Side-chain swaps in a minibinder against a carrier domain-containing protein

Target, a carrier domain-containing protein: MTEAEVDERIRALIEPFNKKGVTITNDTTFANDLEFDSLTVMDFVAEIEDEFDIIISMNQQAEIETYGQLVTAVHKLQGS

Starting minibinder, the first baseline: SYLEVEFDKLFEVLKEEAKKDPKGVIPVEKFVRIVRDFLERMGLPEEVSDVLMLGKDHKELDVETVEKILKRMLKLAQAQ

Co-folded model of the target and the binder:
Amino acid sequence: MTEAEVDERIRALIEPFNKKGVTITNDTTFANDLEFDSLTVMDFVAEIEDEFDIIISMNQQAEIETYGQLVTAVHKLQGS
Amino acid sequence: SYLEVEFDKLFEVLKEEAKKDPKGVIPVEKFVRIVRDFLERMGLPEEVSDVLMLGKDHKELDVETVEKILKRMLKLAQAQ
């Protein structure tokens, strides 16, 4: 799966969480721009893990601050 | 599995604690104390206990949120 295909799927998954209708770019932050609290992040990460059949470690989750970082991390973990 | 059974027992303990409050919630500090003691007794790795930080930006947790946090912990513990 290409990174562009990963991006497309994640955009579909994040839509129900994007209640403010923020325009999502690679630099969009989860905490500040999307205003996700820790429990919302947990719910969203669970959706990602189920969609891609991956496990995102707590260390990896802590390092992911922006949308683009998430896409790259998921692509690497997918290893397709 | 043994791990799934132990996490189910933990969830039952936390549900009983939540019943002591009219709103059906557990103070996050009590939740953290109970779960941390459980994780230490089980000998689970620190990454699993790091999940406890996901709830600390809240004052109290409802049973649904407690269940989600425990499911995340179980998933991480089984991946170790």

All structures and outcomes here are computed rather than measured, and each change in binding reflects how a structure prediction model scores that mutant's interface.

Mutant 1. K68→V replaces a lysine on the binder's fourth helix that rests against target D43 and forms a salt bridge with it. The swap is predicted to weaken binding. The model cannot place this mutant reliably, so there are no new contacts to read. Losing the charge pair may be costly in this background.

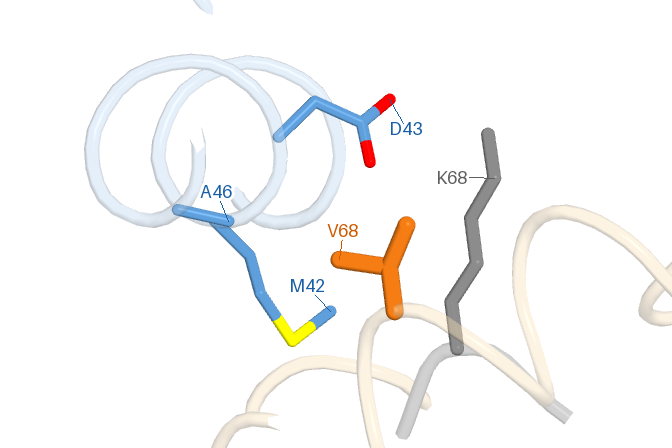
K68→V beside target M42, D43 and A46, with the old side chain in gray, the new one in orange and target residues in blue. Here and below, any dashes link polar atoms that lie close in one sampled model; the discussion ignores those that don't recur across predictions.

Mutant 2. G55→I/I69→V changes a third-helix glycine that only grazes target S38 and L39, and a fourth-helix isoleucine lying against target L39 and M42. The modelled interface improves, and both swaps enter the baseline. Binder I55 now meets target L39, while V69 keeps only target M42. Redistributing hydrophobic bulk between the helices may suit this nonpolar patch, though neither swap can be credited alone.

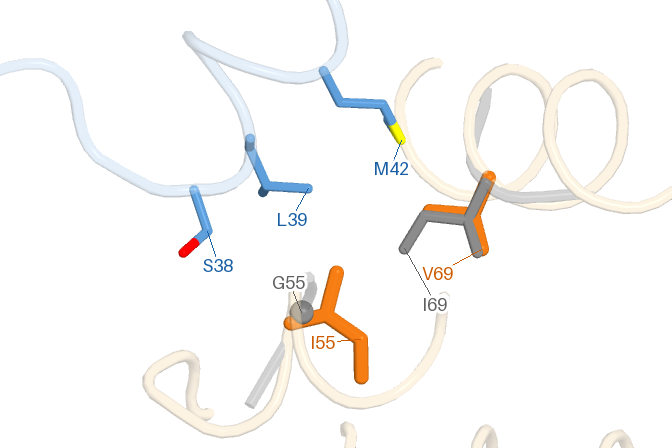
G55→I/I69→V near target S38, L39 and M42.

Mutant 3. T65→A/K68→R alters two fourth-helix residues, a threonine touching target L39 and the lysine paired with target D43. This mutant ranks far better and becomes the baseline. A65 still touches target L39, and R68 keeps the salt bridge while reaching that leucine's side chain and backbone. Binder V51 also gains contact with target M42. A smaller residue at 65 may let the helix settle closer, but this comparison cannot separate the swaps.

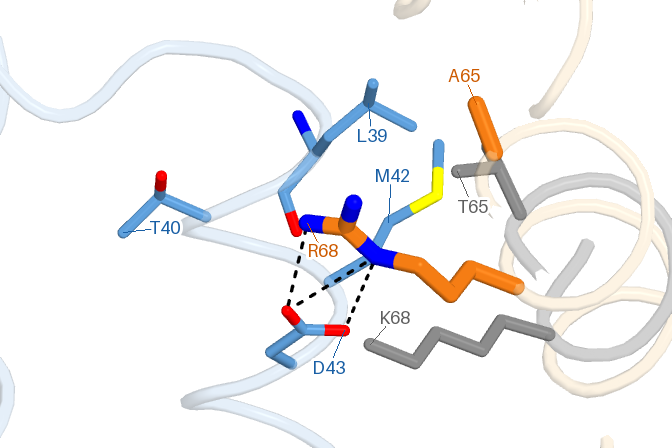
T65→A/K68→R with target L39, T40, M42 and D43.

Mutant 4. D50→E/L76→I changes residues on the third and fourth helices that both lean on target M58. Predicted binding is much weaker, so the baseline stands. E50 still reaches the methionine, but I76 has no lasting target contact, and binder E47 loses its hold on target S57 and M58. The pair probably disturbs the enclosure around the methionine.

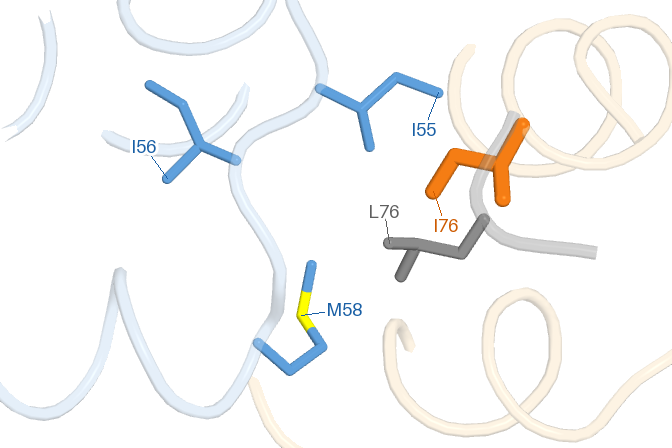
L76→I near target I55, I56 and M58.

Mutant 5. D50→R/A65→Y reverses a charge beside target M58 and puts an aromatic ring where alanine meets target L39. The result is far inferior by the score and is dropped. No dependable bound arrangement emerges. Crowding at binder position 65 and the charge reversal are both plausible causes.

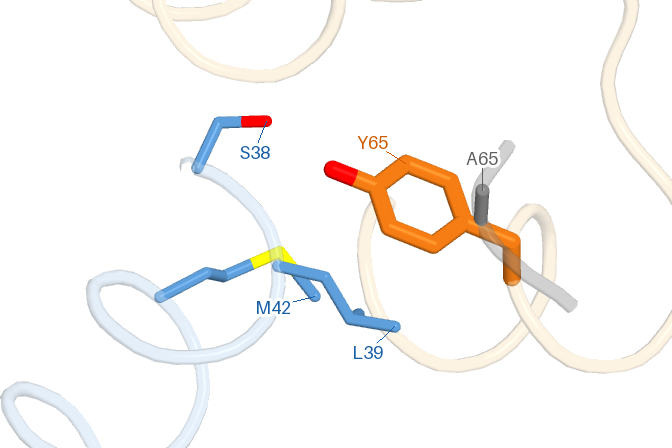
A65→Y alongside target S38, L39 and M42.

Mutant 6. E47→L/L54→M acts on the third helix. Binder E47 touches target S57 and M58 and hydrogen-bonds to the M58 backbone; binder L54 lies against target M42 and M58, with its own backbone bonded to target S38. The modelled interface deteriorates sharply, and neither swap is kept. L47 makes no steady contact, and M54 retains target S38 and M42 but loses M58, as does binder V51. A leucine side chain cannot supply glutamate's hydrogen bond, which may contribute to the shift.

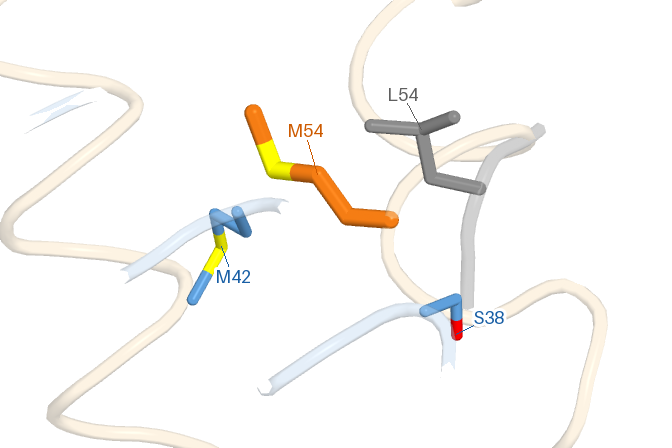
L54→M near target S38 and M42, with the old binder overlaid on the new pose.

Mutant 7. A65→F, on its own, enlarges the alanine facing target L39. The mutant is predicted to bind far more weakly, so alanine stays. F65 reaches target L39 and M42, but binder V51 loses target M42 and binder R68 loses its bond to the target L39 backbone. The ring seems to gain contact at its neighbours' expense, suggesting that there is little room here.

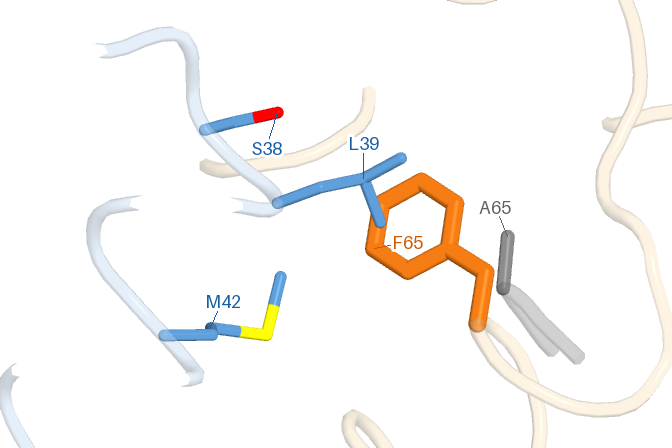
A65→F with target S38, L39 and M42.

Mutant 8. D57→S/R68→W/A79→I replaces an aspartate hydrogen-bonded to target S38, the arginine bridging to target D43, and an alanine near the binder's C terminus that touches target I55. It ranks far worse and is set aside. The model finds no trustworthy placement. Lost polar bonds or added bulk could be responsible, and the blame cannot be divided.

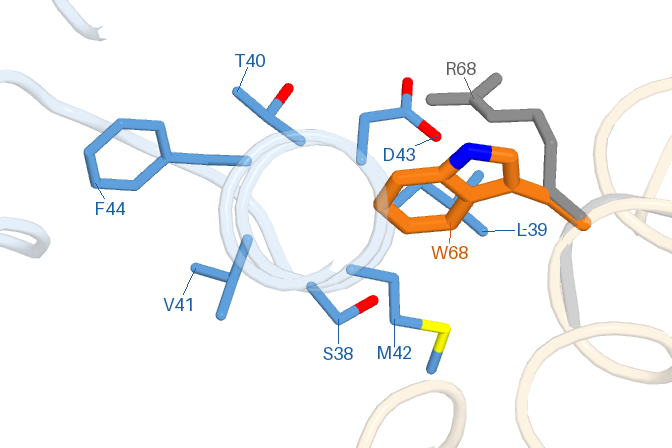
R68→W near target L39, M42 and D43, with the mutant superimposed on the earlier design's pose.

Mutant 9. D50→V/R68→H changes the aspartate beside target M58 and the arginine engaging target L39 and D43. The pair is predicted to weaken binding greatly and is not carried forward. V50 still touches target M58, but binder E47 loses target S57 and M58. H68 makes only a hydrogen bond to target D43, as befits a shorter, mostly neutral side chain. E47 also let go in mutant 4, hinting that binder D50 helps position it.

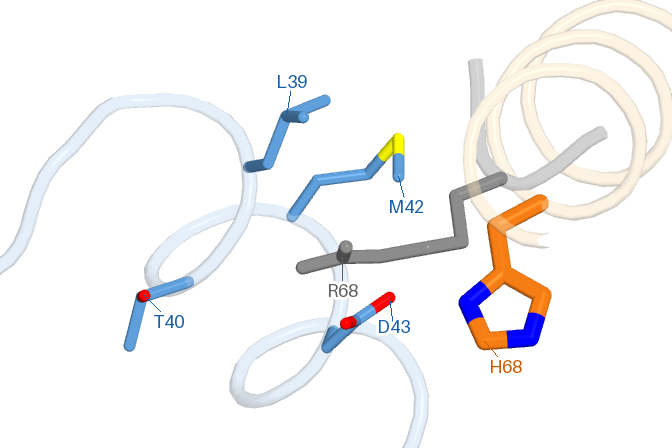
R68→H beside target L39, T40, M42 and D43.

Mutant 10. D57→E/R68→V lengthens the acid bonded to target S38 and removes the arginine paired with target D43. Predicted binding is essentially unchanged, and the baseline is retained. E57 preserves the hydrogen bonds, although it sits near the like charge of target D37. V68 nestles against target M42 and D43, and binder K71 forms a new salt bridge with target D50. Such gains may offset the lost charge pair, which appears dispensable in this setting.

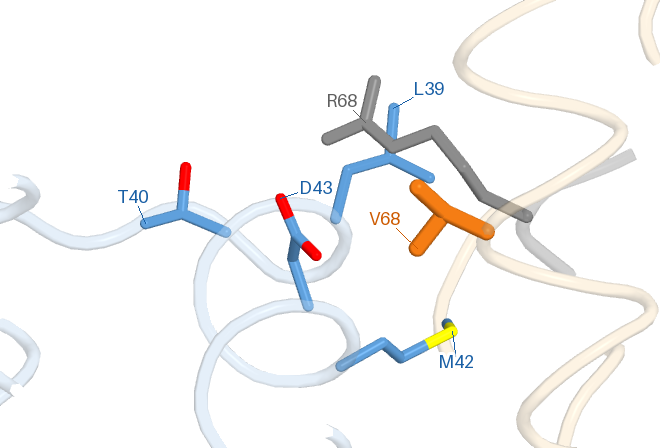
R68→V beside target L39, T40, M42 and D43.

Mutant 11. R68→K restores lysine where arginine touches target L39, bonds to its backbone and pairs with target D43. The mutant is superior by the score and becomes the baseline. K68 lies against target D43 and keeps the salt bridge while giving up target L39, so the contacts do not readily explain the gain. This design differs from mutant 2 only by T65→A, which identifies alanine as the helpful swap in mutant 3.

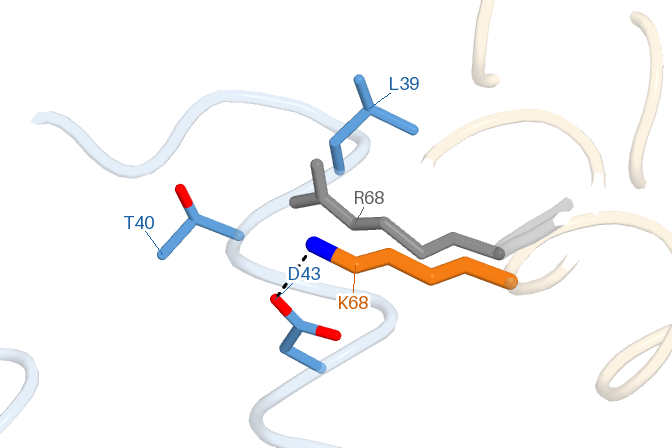
R68→K with target L39, T40 and D43.

Mutant 12. E47→D shortens the acid that touches target S57 and M58 and bonds to the M58 backbone. It ranks about level with the baseline, and glutamate stays. Binder D47 loses target S57 but keeps both interactions with target M58. The backbone hydrogen bond probably matters more than side-chain length.

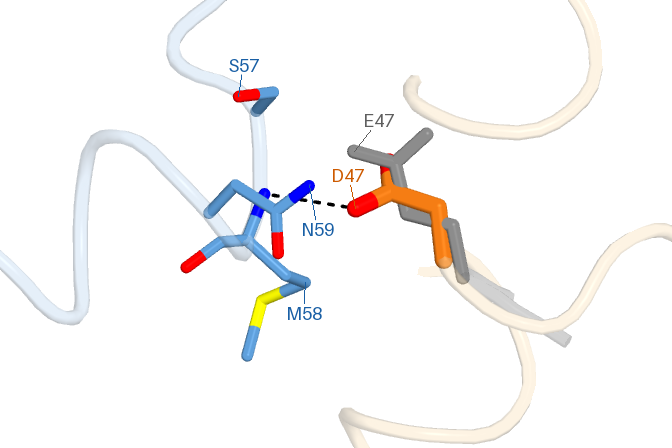
E47→D near target S57, M58 and N59.

Mutant 13. I55→V trims a binder residue that, in the current baseline, only brushes target S38, L39 and M42. The modelled interface deteriorates markedly, so isoleucine is kept. V55 just skims target L39, binder L54 loses its backbone bond to target S38, and binder A65 loses target L39. The residue's own contacts do not explain so large an effect; isoleucine may instead support the arrangement of its neighbours.

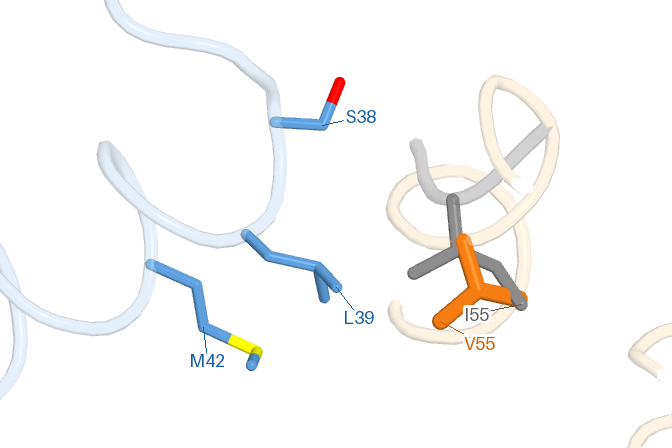
Binder I55→V near target S38, L39 and M42.

Mutant 14. D21→S/E67→K/K75→R changes a loop residue and a fourth-helix residue, neither in steady contact with the target, plus a lysine bridging to target E49 and D50. The trio is predicted to strengthen binding, and all three swaps join the baseline. S21 and K67 remain out of contact. R75 keeps both salt bridges, lies against target E49 and I55, and bonds to the backbone of target A46. Arginine's broad, hydrogen-bonding tip offers a plausible explanation, though its effect is not isolated.

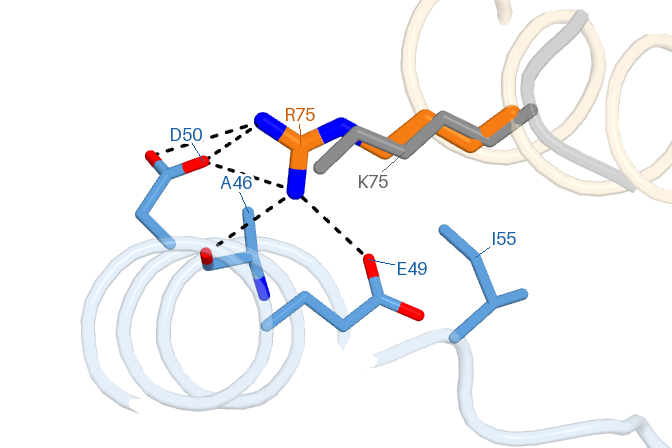
K75→R with target A46, E49, D50 and I55.

Mutant 15. E47→T/V69→L replaces the glutamate bonded to the backbone of target M58 and the valine resting on target M42. This mutant is far inferior by the score and is discarded. T47 hardly reaches target M58. L69 touches target L39 and M42, while binder V51 loses that methionine and binder D57 loses its bond to the target S38 backbone. The extra hydrophobic contact apparently fails to repay the lost hydrogen bonds.

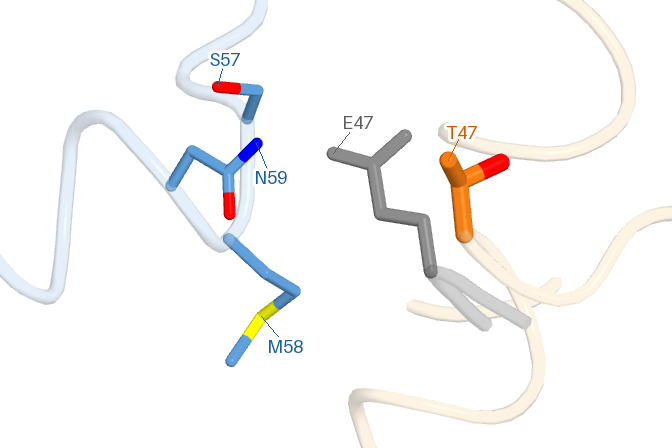
E47→T near target S57, M58 and N59.

Mutant 16. D50→N/H58→F/A65→Q alters an aspartate now barely reaching target M58, a loop histidine that touches target D37 and L39 and bonds to target S38, and the alanine against target L39. Much weaker binding is predicted, and the baseline holds. The new residues pack much as the old ones did, but F58 cannot hydrogen-bond to target S38, and binder D57 loses its bonds there too. A broken polar network, bulk at 65, or both may be responsible.

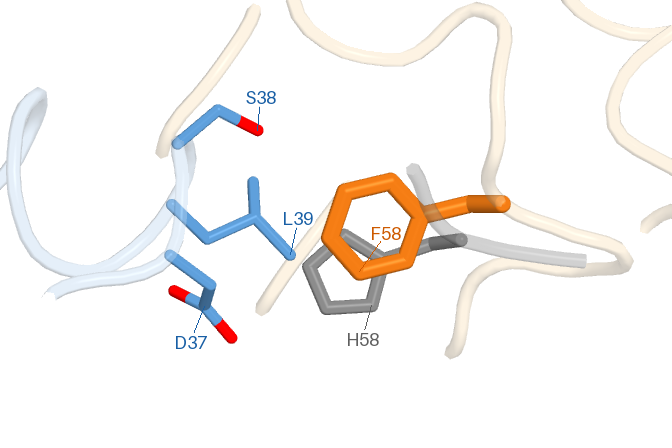
H58→F alongside target D37, S38 and L39.

Mutant 17. V51→I/K68→N enlarges a third-helix valine touching target M42 and M58 and replaces the lysine paired with target D43. It ranks far worse, and neither swap is adopted. I51 keeps both methionines, but binder L54 loses target M42, and N68 offers target D43 only a hydrogen bond. Isoleucine may crowd its neighbour, with the missing charge possibly adding to the cost.

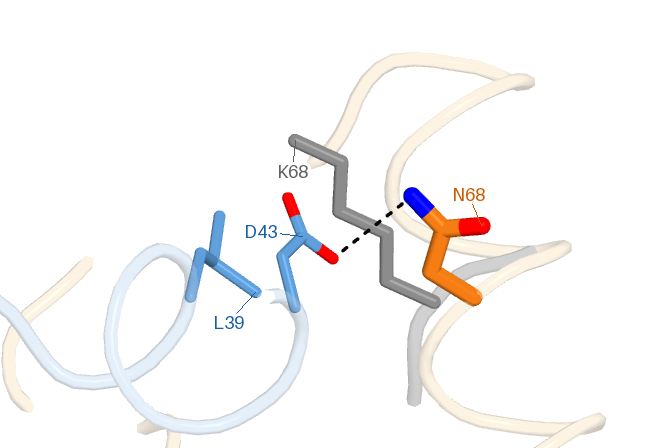
K68→N beside target L39 and D43.

Mutant 18. V69→S/R75→M puts a polar residue where valine meets target M42, and an uncharged one where arginine engages target A46, E49, D50 and I55. The swaps are predicted to weaken binding severely and are not kept. The modelled placement is too uncertain to interpret. By inference, serine covers a methionine poorly, and binder M75 cannot pair with the target's acids.

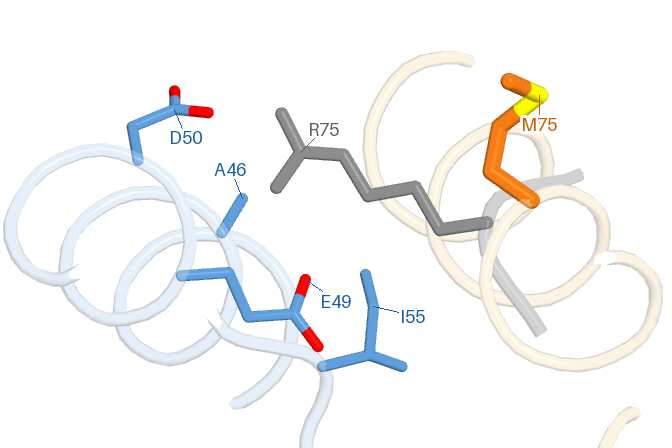
R75→M near target A46, E49, D50 and I55, with the mutant superimposed on the earlier design's pose.

The best design overall is mutant 14, which carries D21→S/G55→I/T65→A/E67→K/I69→V/K75→R. It ranks far better than the start, and its interface is predicted with confidence.

Final sequence: SYLEVEFDKLFEVLKEEAKKSPKGVIPVEKFVRIVRDFLERMGLPEEVSDVLMLIKDHKELDVEAVKKVLKRMLRLAQAQ

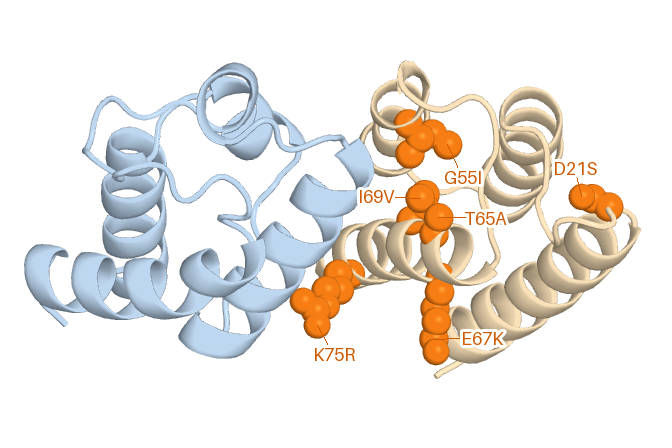
The whole final complex, with the target in pale blue, the binder in pale orange and side chains that differ from the start as orange spheres.

Against this target, the predictions favor a closely fitted hydrophobic centre over target L39, M42 and M58, supplied by binder V51, L54, A65, V69 and L76, with binder A79 on target I55. The clearest preferences are a small residue at binder position 65, where alanine outranks threonine and phenylalanine, and isoleucine over valine at binder position 55.

Around that centre, they favor polar anchors: an acid of either length at binder position 47 for the target M58 backbone, and an acid at 57 with histidine at 58 for target S38. Basic residues on the fourth helix meet the target's acids. Binder K68 pairs with target D43 and outranks arginine there, although valine is tolerated alongside D57→E. Binder R72 pairs with target E49 and bonds to target Q61 and the I56 backbone, while binder R75 spans target E49 and D50.

The predictions argue against bulk at binder position 65 and against trimming binder I55. Less certainly, since the evidence comes from combined swaps, they also disfavor replacing binder D50, loosening the packing around target M58, and removing the hydrogen-bonding groups at binder positions 47, 58 and 75.